Engineer: The target is CsgH, a curli-like amyloid fiber formation chaperone from Noviherbaspirillum: MTMTPDADLQVWLDTHANQGQMRIIPYVKSMKDVLLEFRMQVVQQGRGGSSRVSQQGQVHVPAAQAMPLAQVKVGMTDRESCSVELSLRKDGVDAGVYRFDCQEPGRTH

The starting binder is a nanobody, numbered sequentially along its chain: QVQLQESGGGLVQPGGSLRLSCAASGRISSTSNASWFRQAPGKEREFVAVALPDDNKTFYADSVQGRFTVSRDDAKNTVYLQMNSLKPEDTAVYYCAIPVPPKPFIAKIYWGQGTQVTVSA

The predicted pose of the binder on its target:
């Protein structure tokens, strides 16, 4: 499942690599003040097997401001793939599941 | 209505430090995040730091990571931003943003008036 047609939310992923580690930060921007609940999974696969890191929580997001939801650090050594799945609820109502490729650092929508 | 007042800004040389405070007129919910944003002249307001209520989890914009520390003292209804190793690009008006305790499904976030930070030789 990919980007939903929720006109009130923009969702993207910023990733930053440093010294063999990657910081993975999902951002949102909402047209209105909202309470977001999120579940985030980072899945990596490589020669040594696979790994999965999970995080969840809730964040109040001010209207019109880009706001990070979480920060996850993962190792980059010998991986062949990296993906993130982000599930959101907005003010108690399901707001979609977002999937991202995190193999290369940068901003992904 | 909750009112927020930032303080602690000022003029400082590069490499210096400042500690910003944000005092709330009402109780800050122990389940709410407290955030700092900043706006430089001619730019959009941008995220700086957030203190989550749970176990003091904090997140920072990449540009301030390792130099700034956000904290909260819920008993004093106050949020802090310790800014170290300041650079000219940190010059901005700094705002705190704190959600009011919500009624069911109503989220309202209040902003302070801002405090000016100027980093100049």

Where do they meet?

Analyst: Mainly along the target's strand from Q58 to V61 and the loop running on to Q71, with R23, D33, D91 and G92 among the outlying contacts. The binder uses all three CDR loops and part of its framework. Every structure and outcome here is computed, with no experimental confirmation. Each round is compared with the parent, the best design so far.

Engineer: If you try N to V at position 33 in the binder, what do you anticipate?

Analyst: A large decline in predicted binding. In CDR1, N33 lies against the target's H60 and hydrogen bonds to it, including to its backbone. Valine's side chain cannot make such bonds, which may be why the variant has no reliable placement. The parent stays.

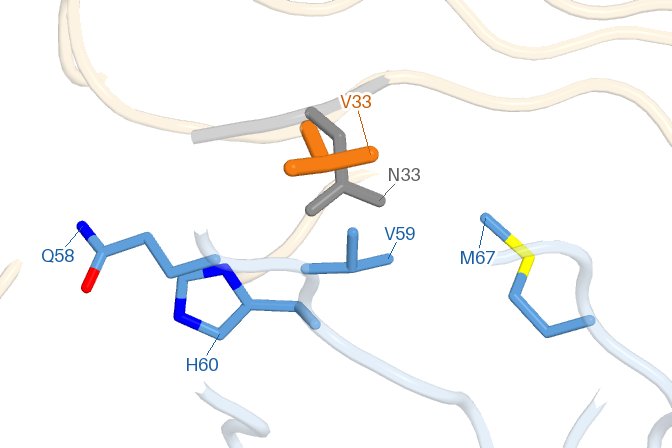
N to V at position 33, overlaid on the parent's pose near target Q58, V59, H60 and M67, with the old side chain gray, the new one orange and the target blue. Dashes in these pictures mark polar contacts in a single prediction; the discussion ignores those that don't recur across predictions.

Engineer: Is S to K at position 35, with L to M at position 52, expected to bind worse?

Analyst: Yes, far worse. S35 in CDR1 only grazes the target's M67, and L52 in CDR2 brushes its Q58 and V59. The variant finds no dependable pose. A long, charged lysine may fit poorly beside M67, but either edit could be responsible, and both are dropped.

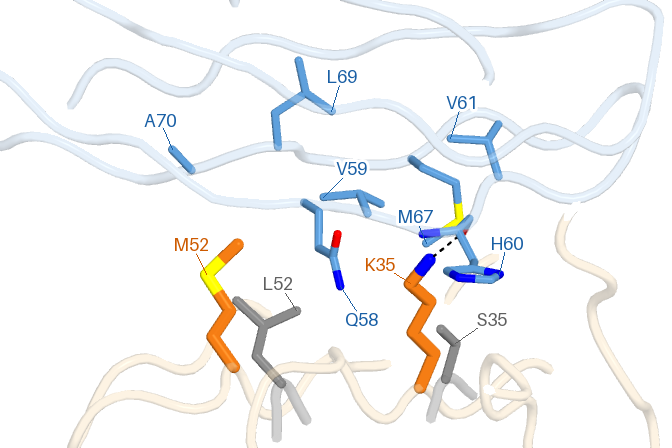
S to K at position 35 and L to M at position 52, with target Q58 to V61 and M67.

Engineer: Briefly describe the predicted consequence of P to G at position 104 with F to G at position 105.

Analyst: A steep decline. In CDR3, P104 has no lasting contact, while F105 rests on the target's D91 and G92. Two glycines remove that ring and probably loosen the loop. The variant's placement is uncertain, and neither edit is kept.

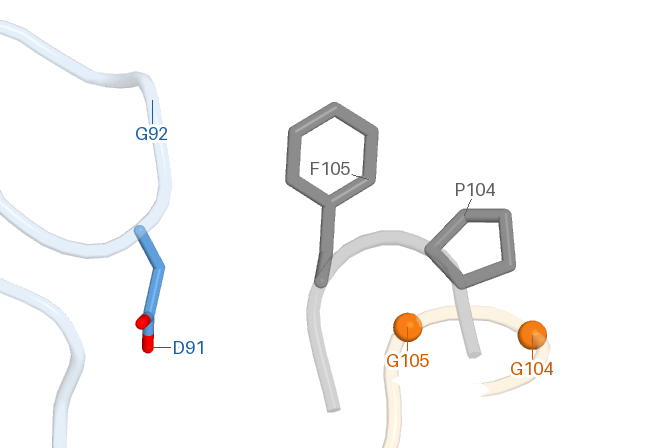
P to G at position 104 and F to G at position 105, overlaid on the parent's pose by target D91 and G92.

Engineer: What would you anticipate from A to N at position 107?

Analyst: Essentially no predicted change. This CDR3 alanine touches the target's V34. Asparagine instead hydrogen bonds to the target's D91, while the binder's F105 loses its contact there. The gains and losses seem to cancel, so A107 stays.

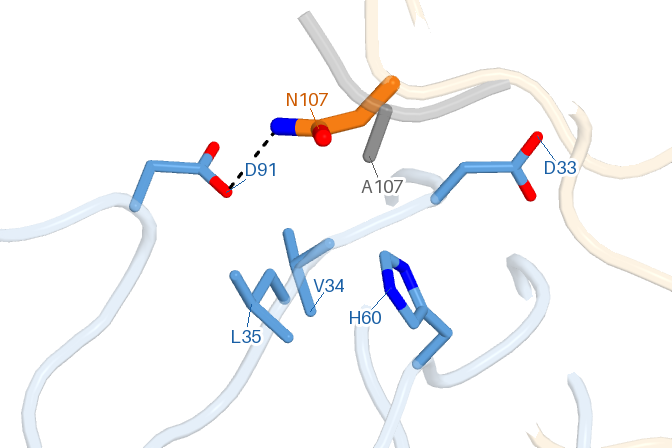
A to N at position 107, near target V34, H60 and D91.

Engineer: Is V to L at position 50 predicted to bind worse?

Analyst: No, about equally. Both side chains pack from CDR2 against the target's M67, but with leucine the binder's F47 no longer does. The larger residue apparently just takes over part of the same hydrophobic surface. The parent keeps V50.

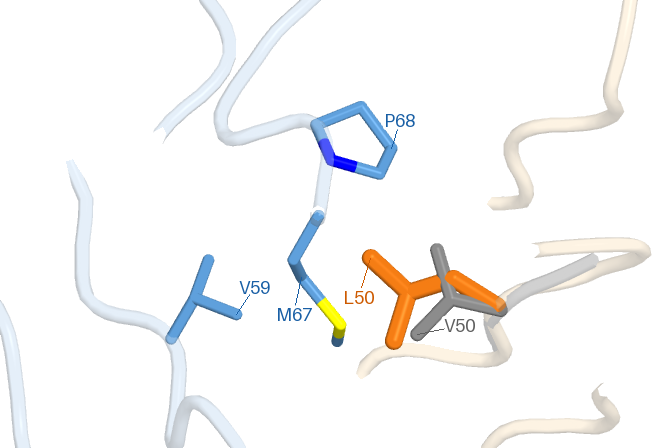
V to L at position 50, beside target V59, M67 and P68.

Engineer: What is the forecast for F to G at position 105 with I to V at position 109?

Analyst: A large decline, without a trustworthy pose. Glycine removes the ring from the target's D91 and G92. Valine shortens I109, a CDR3 residue that lies against the target's D33, H60, V61 and P62 and makes a backbone hydrogen bond to D33. Both poorly rated pairs containing G105 cast suspicion on it, but it is never tested alone. The parent stays.

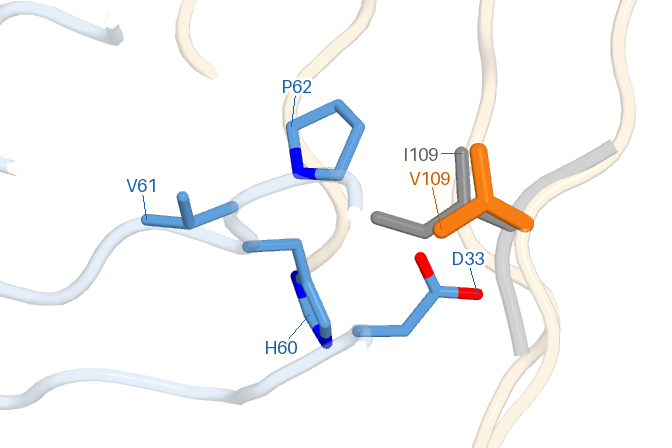
I to V at position 109, overlaid on the parent's pose by target D33, H60, V61 and P62.

Engineer: If you try S to E at position 35, what happens?

Analyst: Predicted binding falls sharply. Glutamate presses on the target's M67, which serine hardly reaches, and the binder's N33 loses its hydrogen bonds to H60. A bigger, charged group here seems to disturb its neighbor, so S35 stays.

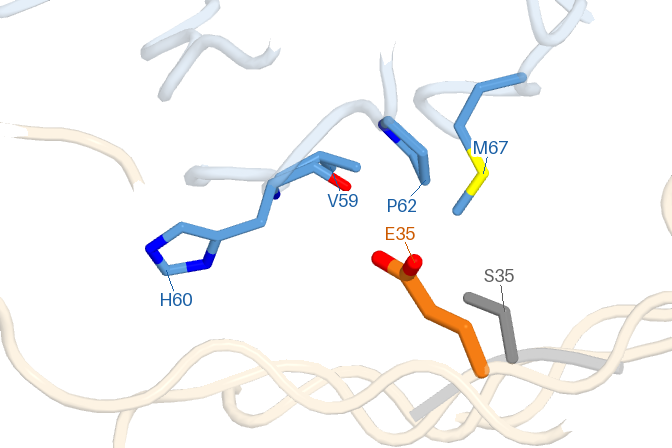
S to E at position 35, among target V59, H60, P62 and M67.

Engineer: Is L to F at position 52, with P to R at position 104, going to bind worse?

Analyst: No, it is predicted to bind better. Phenylalanine settles onto the target's V59, which leucine only skims, and the binder's N33 now touches that valine too. R104, like the proline, makes no consistent contact. Fuller hydrophobic packing is a plausible reason, though the edits cannot be credited separately. Both enter the new parent.

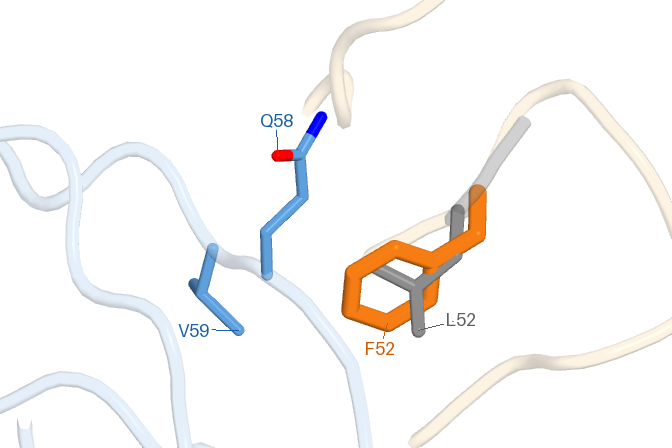
L to F at position 52, beside target Q58 and V59.

Engineer: Sum up the predicted effect of N to G at position 33.

Analyst: A large decline. Glycine gives up the packing on target V59 and H60 and the bond to H60's backbone, forming a backbone hydrogen bond with target Q58 instead. The binder's P102 and A107 reach target L35, while its W111 leaves target Q65. As with valine, losing the asparagine's hold on H60 looks costly. N33 stays.

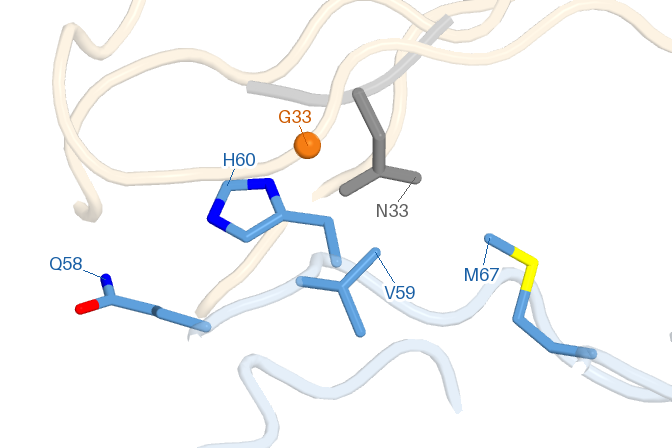
N to G at position 33, near target Q58, V59, H60 and M67.

Engineer: What do you anticipate from P to R at position 102?

Analyst: An improvement in predicted binding. The CDR3 proline has only a glancing contact with the target's H60, and arginine has no persistent contact at all, so the contacts do not explain the gain. R102 is carried forward.

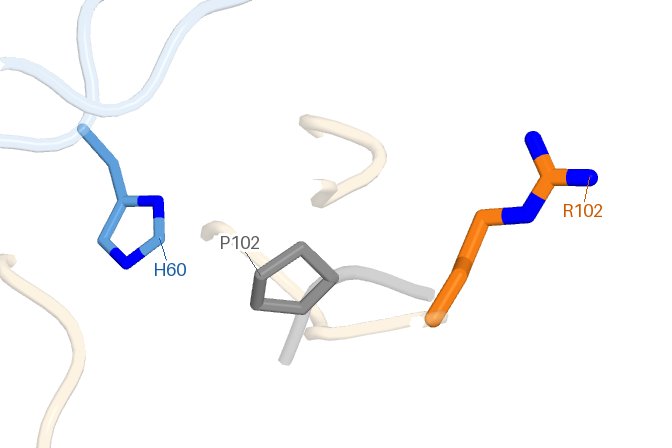
P to R at position 102, near target H60.

Engineer: Is S to T at position 32, with F to W at position 105, expected to bind worse?

Analyst: Yes, much worse. In CDR1, threonine grazes the target's H60 just as serine does, and tryptophan covers the same D91 and G92 as phenylalanine. The binder's N33 even adds a hydrogen bond to H60, and its A107 gains contact there. None of this accounts for the drop or singles out either edit. Both are discarded.

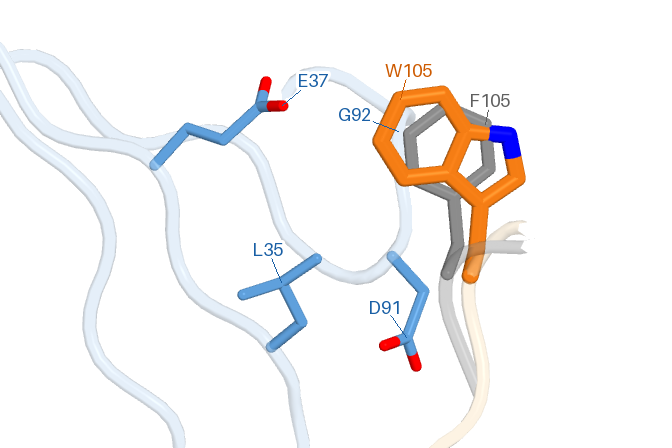
F to W at position 105, with target L35, E37, D91 and G92.

Engineer: What is the predicted consequence of F to V at position 59?

Analyst: Improvement. In the parent, this CDR2 ring lies on the target's I25, P68 and Q71. Valine keeps the first two and trades Q71 for A70. The binder's F52 also reaches target L69, and its framework Q65 packs against and hydrogen bonds to target R23. A compact hydrophobic side chain may let this side sit closer. The edit joins the parent.

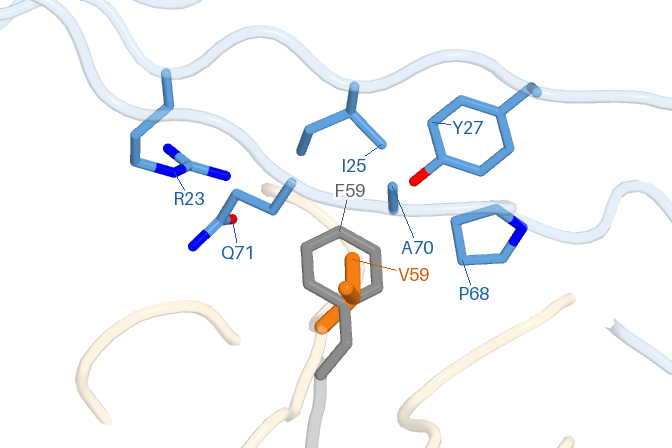
F to V at position 59, among target R23, I25, P68, A70 and Q71.

Engineer: If you try V to Y at position 59 with I to R at position 109, what do you expect?

Analyst: A large predicted decline. Tyrosine keeps the target's I25 and P68, leaves A70, and adds packing and a hydrogen bond with Y27. Arginine hardly reaches target D33 and H60, whereas isoleucine sits against D33 and P62. The pose shifts, the binder's N33 loses its hold on H60, and its R45 leaves target Q65. Either bulkier residue could drive that movement, and neither is kept.

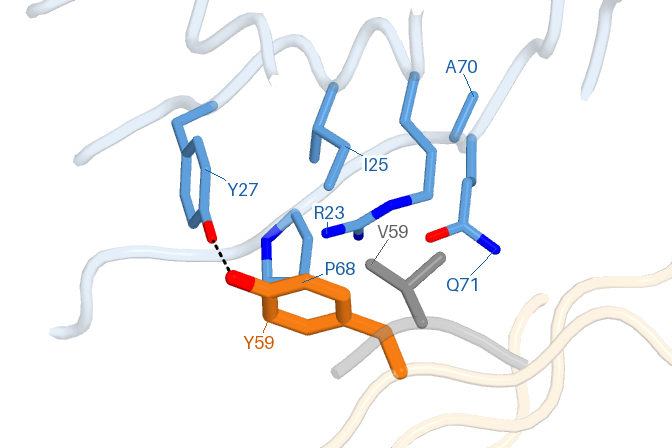
V to Y at position 59, near target I25, Y27, P68 and A70.

Engineer: Is S to Y at position 35 predicted to bind worse?

Analyst: Yes, though less severely than glutamate did against its parent. Tyrosine goes well beyond serine's light touch, packing on the target's P62 and M67 and hydrogen bonding to the backbone of H60. But the binder's N33 stops packing on target V59 and H60, and its V50 loses M67. The ring appears to crowd out its neighbors, so serine stays.

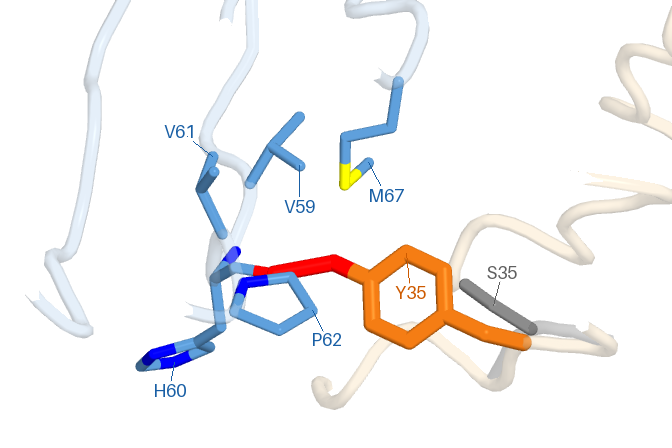
S to Y at position 35, among target V59, H60, P62 and M67.

Engineer: Give a short forecast for N to Y at position 33 with P to Q at position 99.

Analyst: A steep decline. Tyrosine retains only the contact with target V59. In CDR3, glutamine packs on H60 as proline does and takes over the bond to its backbone. The binder's F47 loses target M67, its F52 swaps target V59 for A70, and its V59 loses A70. Supplying the bond from elsewhere does not seem sufficient, though the two effects are entangled. The parent stays.

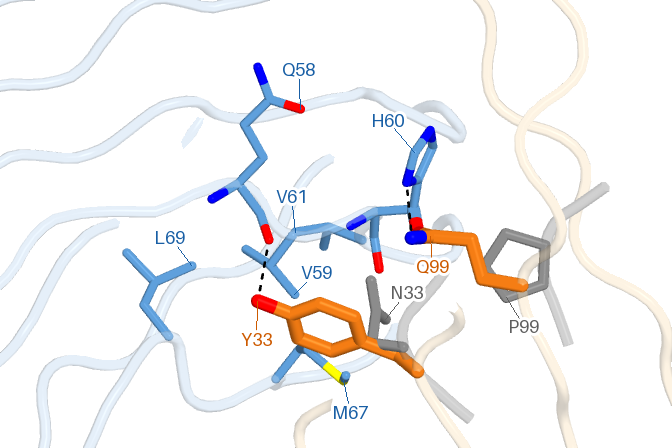
N to Y at position 33 and P to Q at position 99, with target V59, H60 and M67.

Engineer: What would you anticipate from S to T at position 35?

Analyst: Essentially no change in predicted binding. Threonine makes firmer contact with the target's M67, while the binder's F47 loses that residue and its Q65 loses the hydrogen bond to target R23. A small, neutral side chain seems tolerated without offering a gain, so S35 stays.

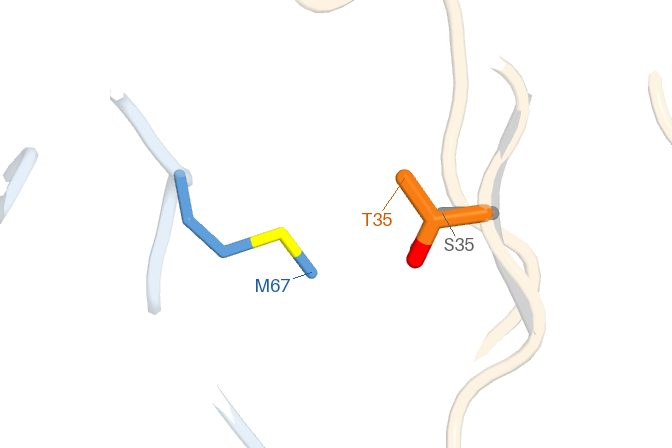
S to T at position 35, beside target M67.

Engineer: Which design comes out best overall?

Analyst: The one carrying L to F at position 52, F to V at position 59, and P to R at positions 102 and 104. It has a confidently modelled interface and is predicted to bind far better than the start: QVQLQESGGGLVQPGGSLRLSCAASGRISSTSNASWFRQAPGKEREFVAVAFPDDNKTVYADSVQGRFTVSRDDAKNTVYLQMNSLKPEDTAVYYCAIPVPRKRFIAKIYWGQGTQVTVSA

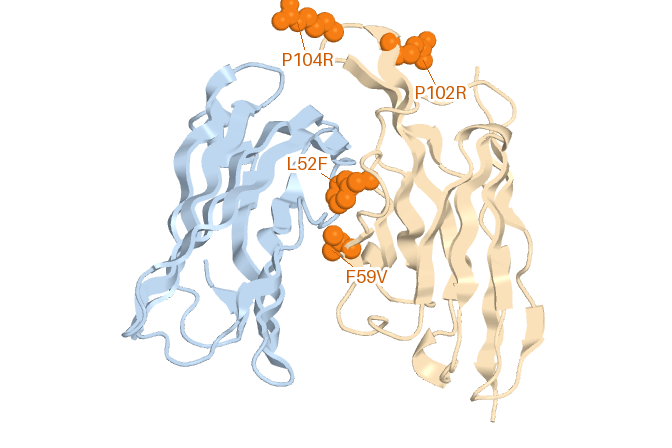
The whole final complex, with the target pale blue, the binder pale orange and the side chains that differ from the start as orange spheres.

Engineer: So what does this target want from a binder?

Analyst: The predictions favor asparagine at binder position 33, bonded to the backbone of target H60, with a small, neutral residue at 35. They favor hydrophobic cover for the adjoining surface: the binder's F47 and V50 on M67, its F52 on target V59 and L69, and a compact valine at 59 on I25, P68 and A70. The binder's F37, I109 and W111 gather around target P62, its F105 covers D91 and G92, and its D62 and Q65 give target R23 polar partners. Arginines at 102 and 104 are present without an evident interface role.

The predictions argue against replacing N33 or putting bulk or charge at 35. They also suggest caution at 105 and 109, although those positions change only in paired edits. A new contact tends not to help when it displaces one already there.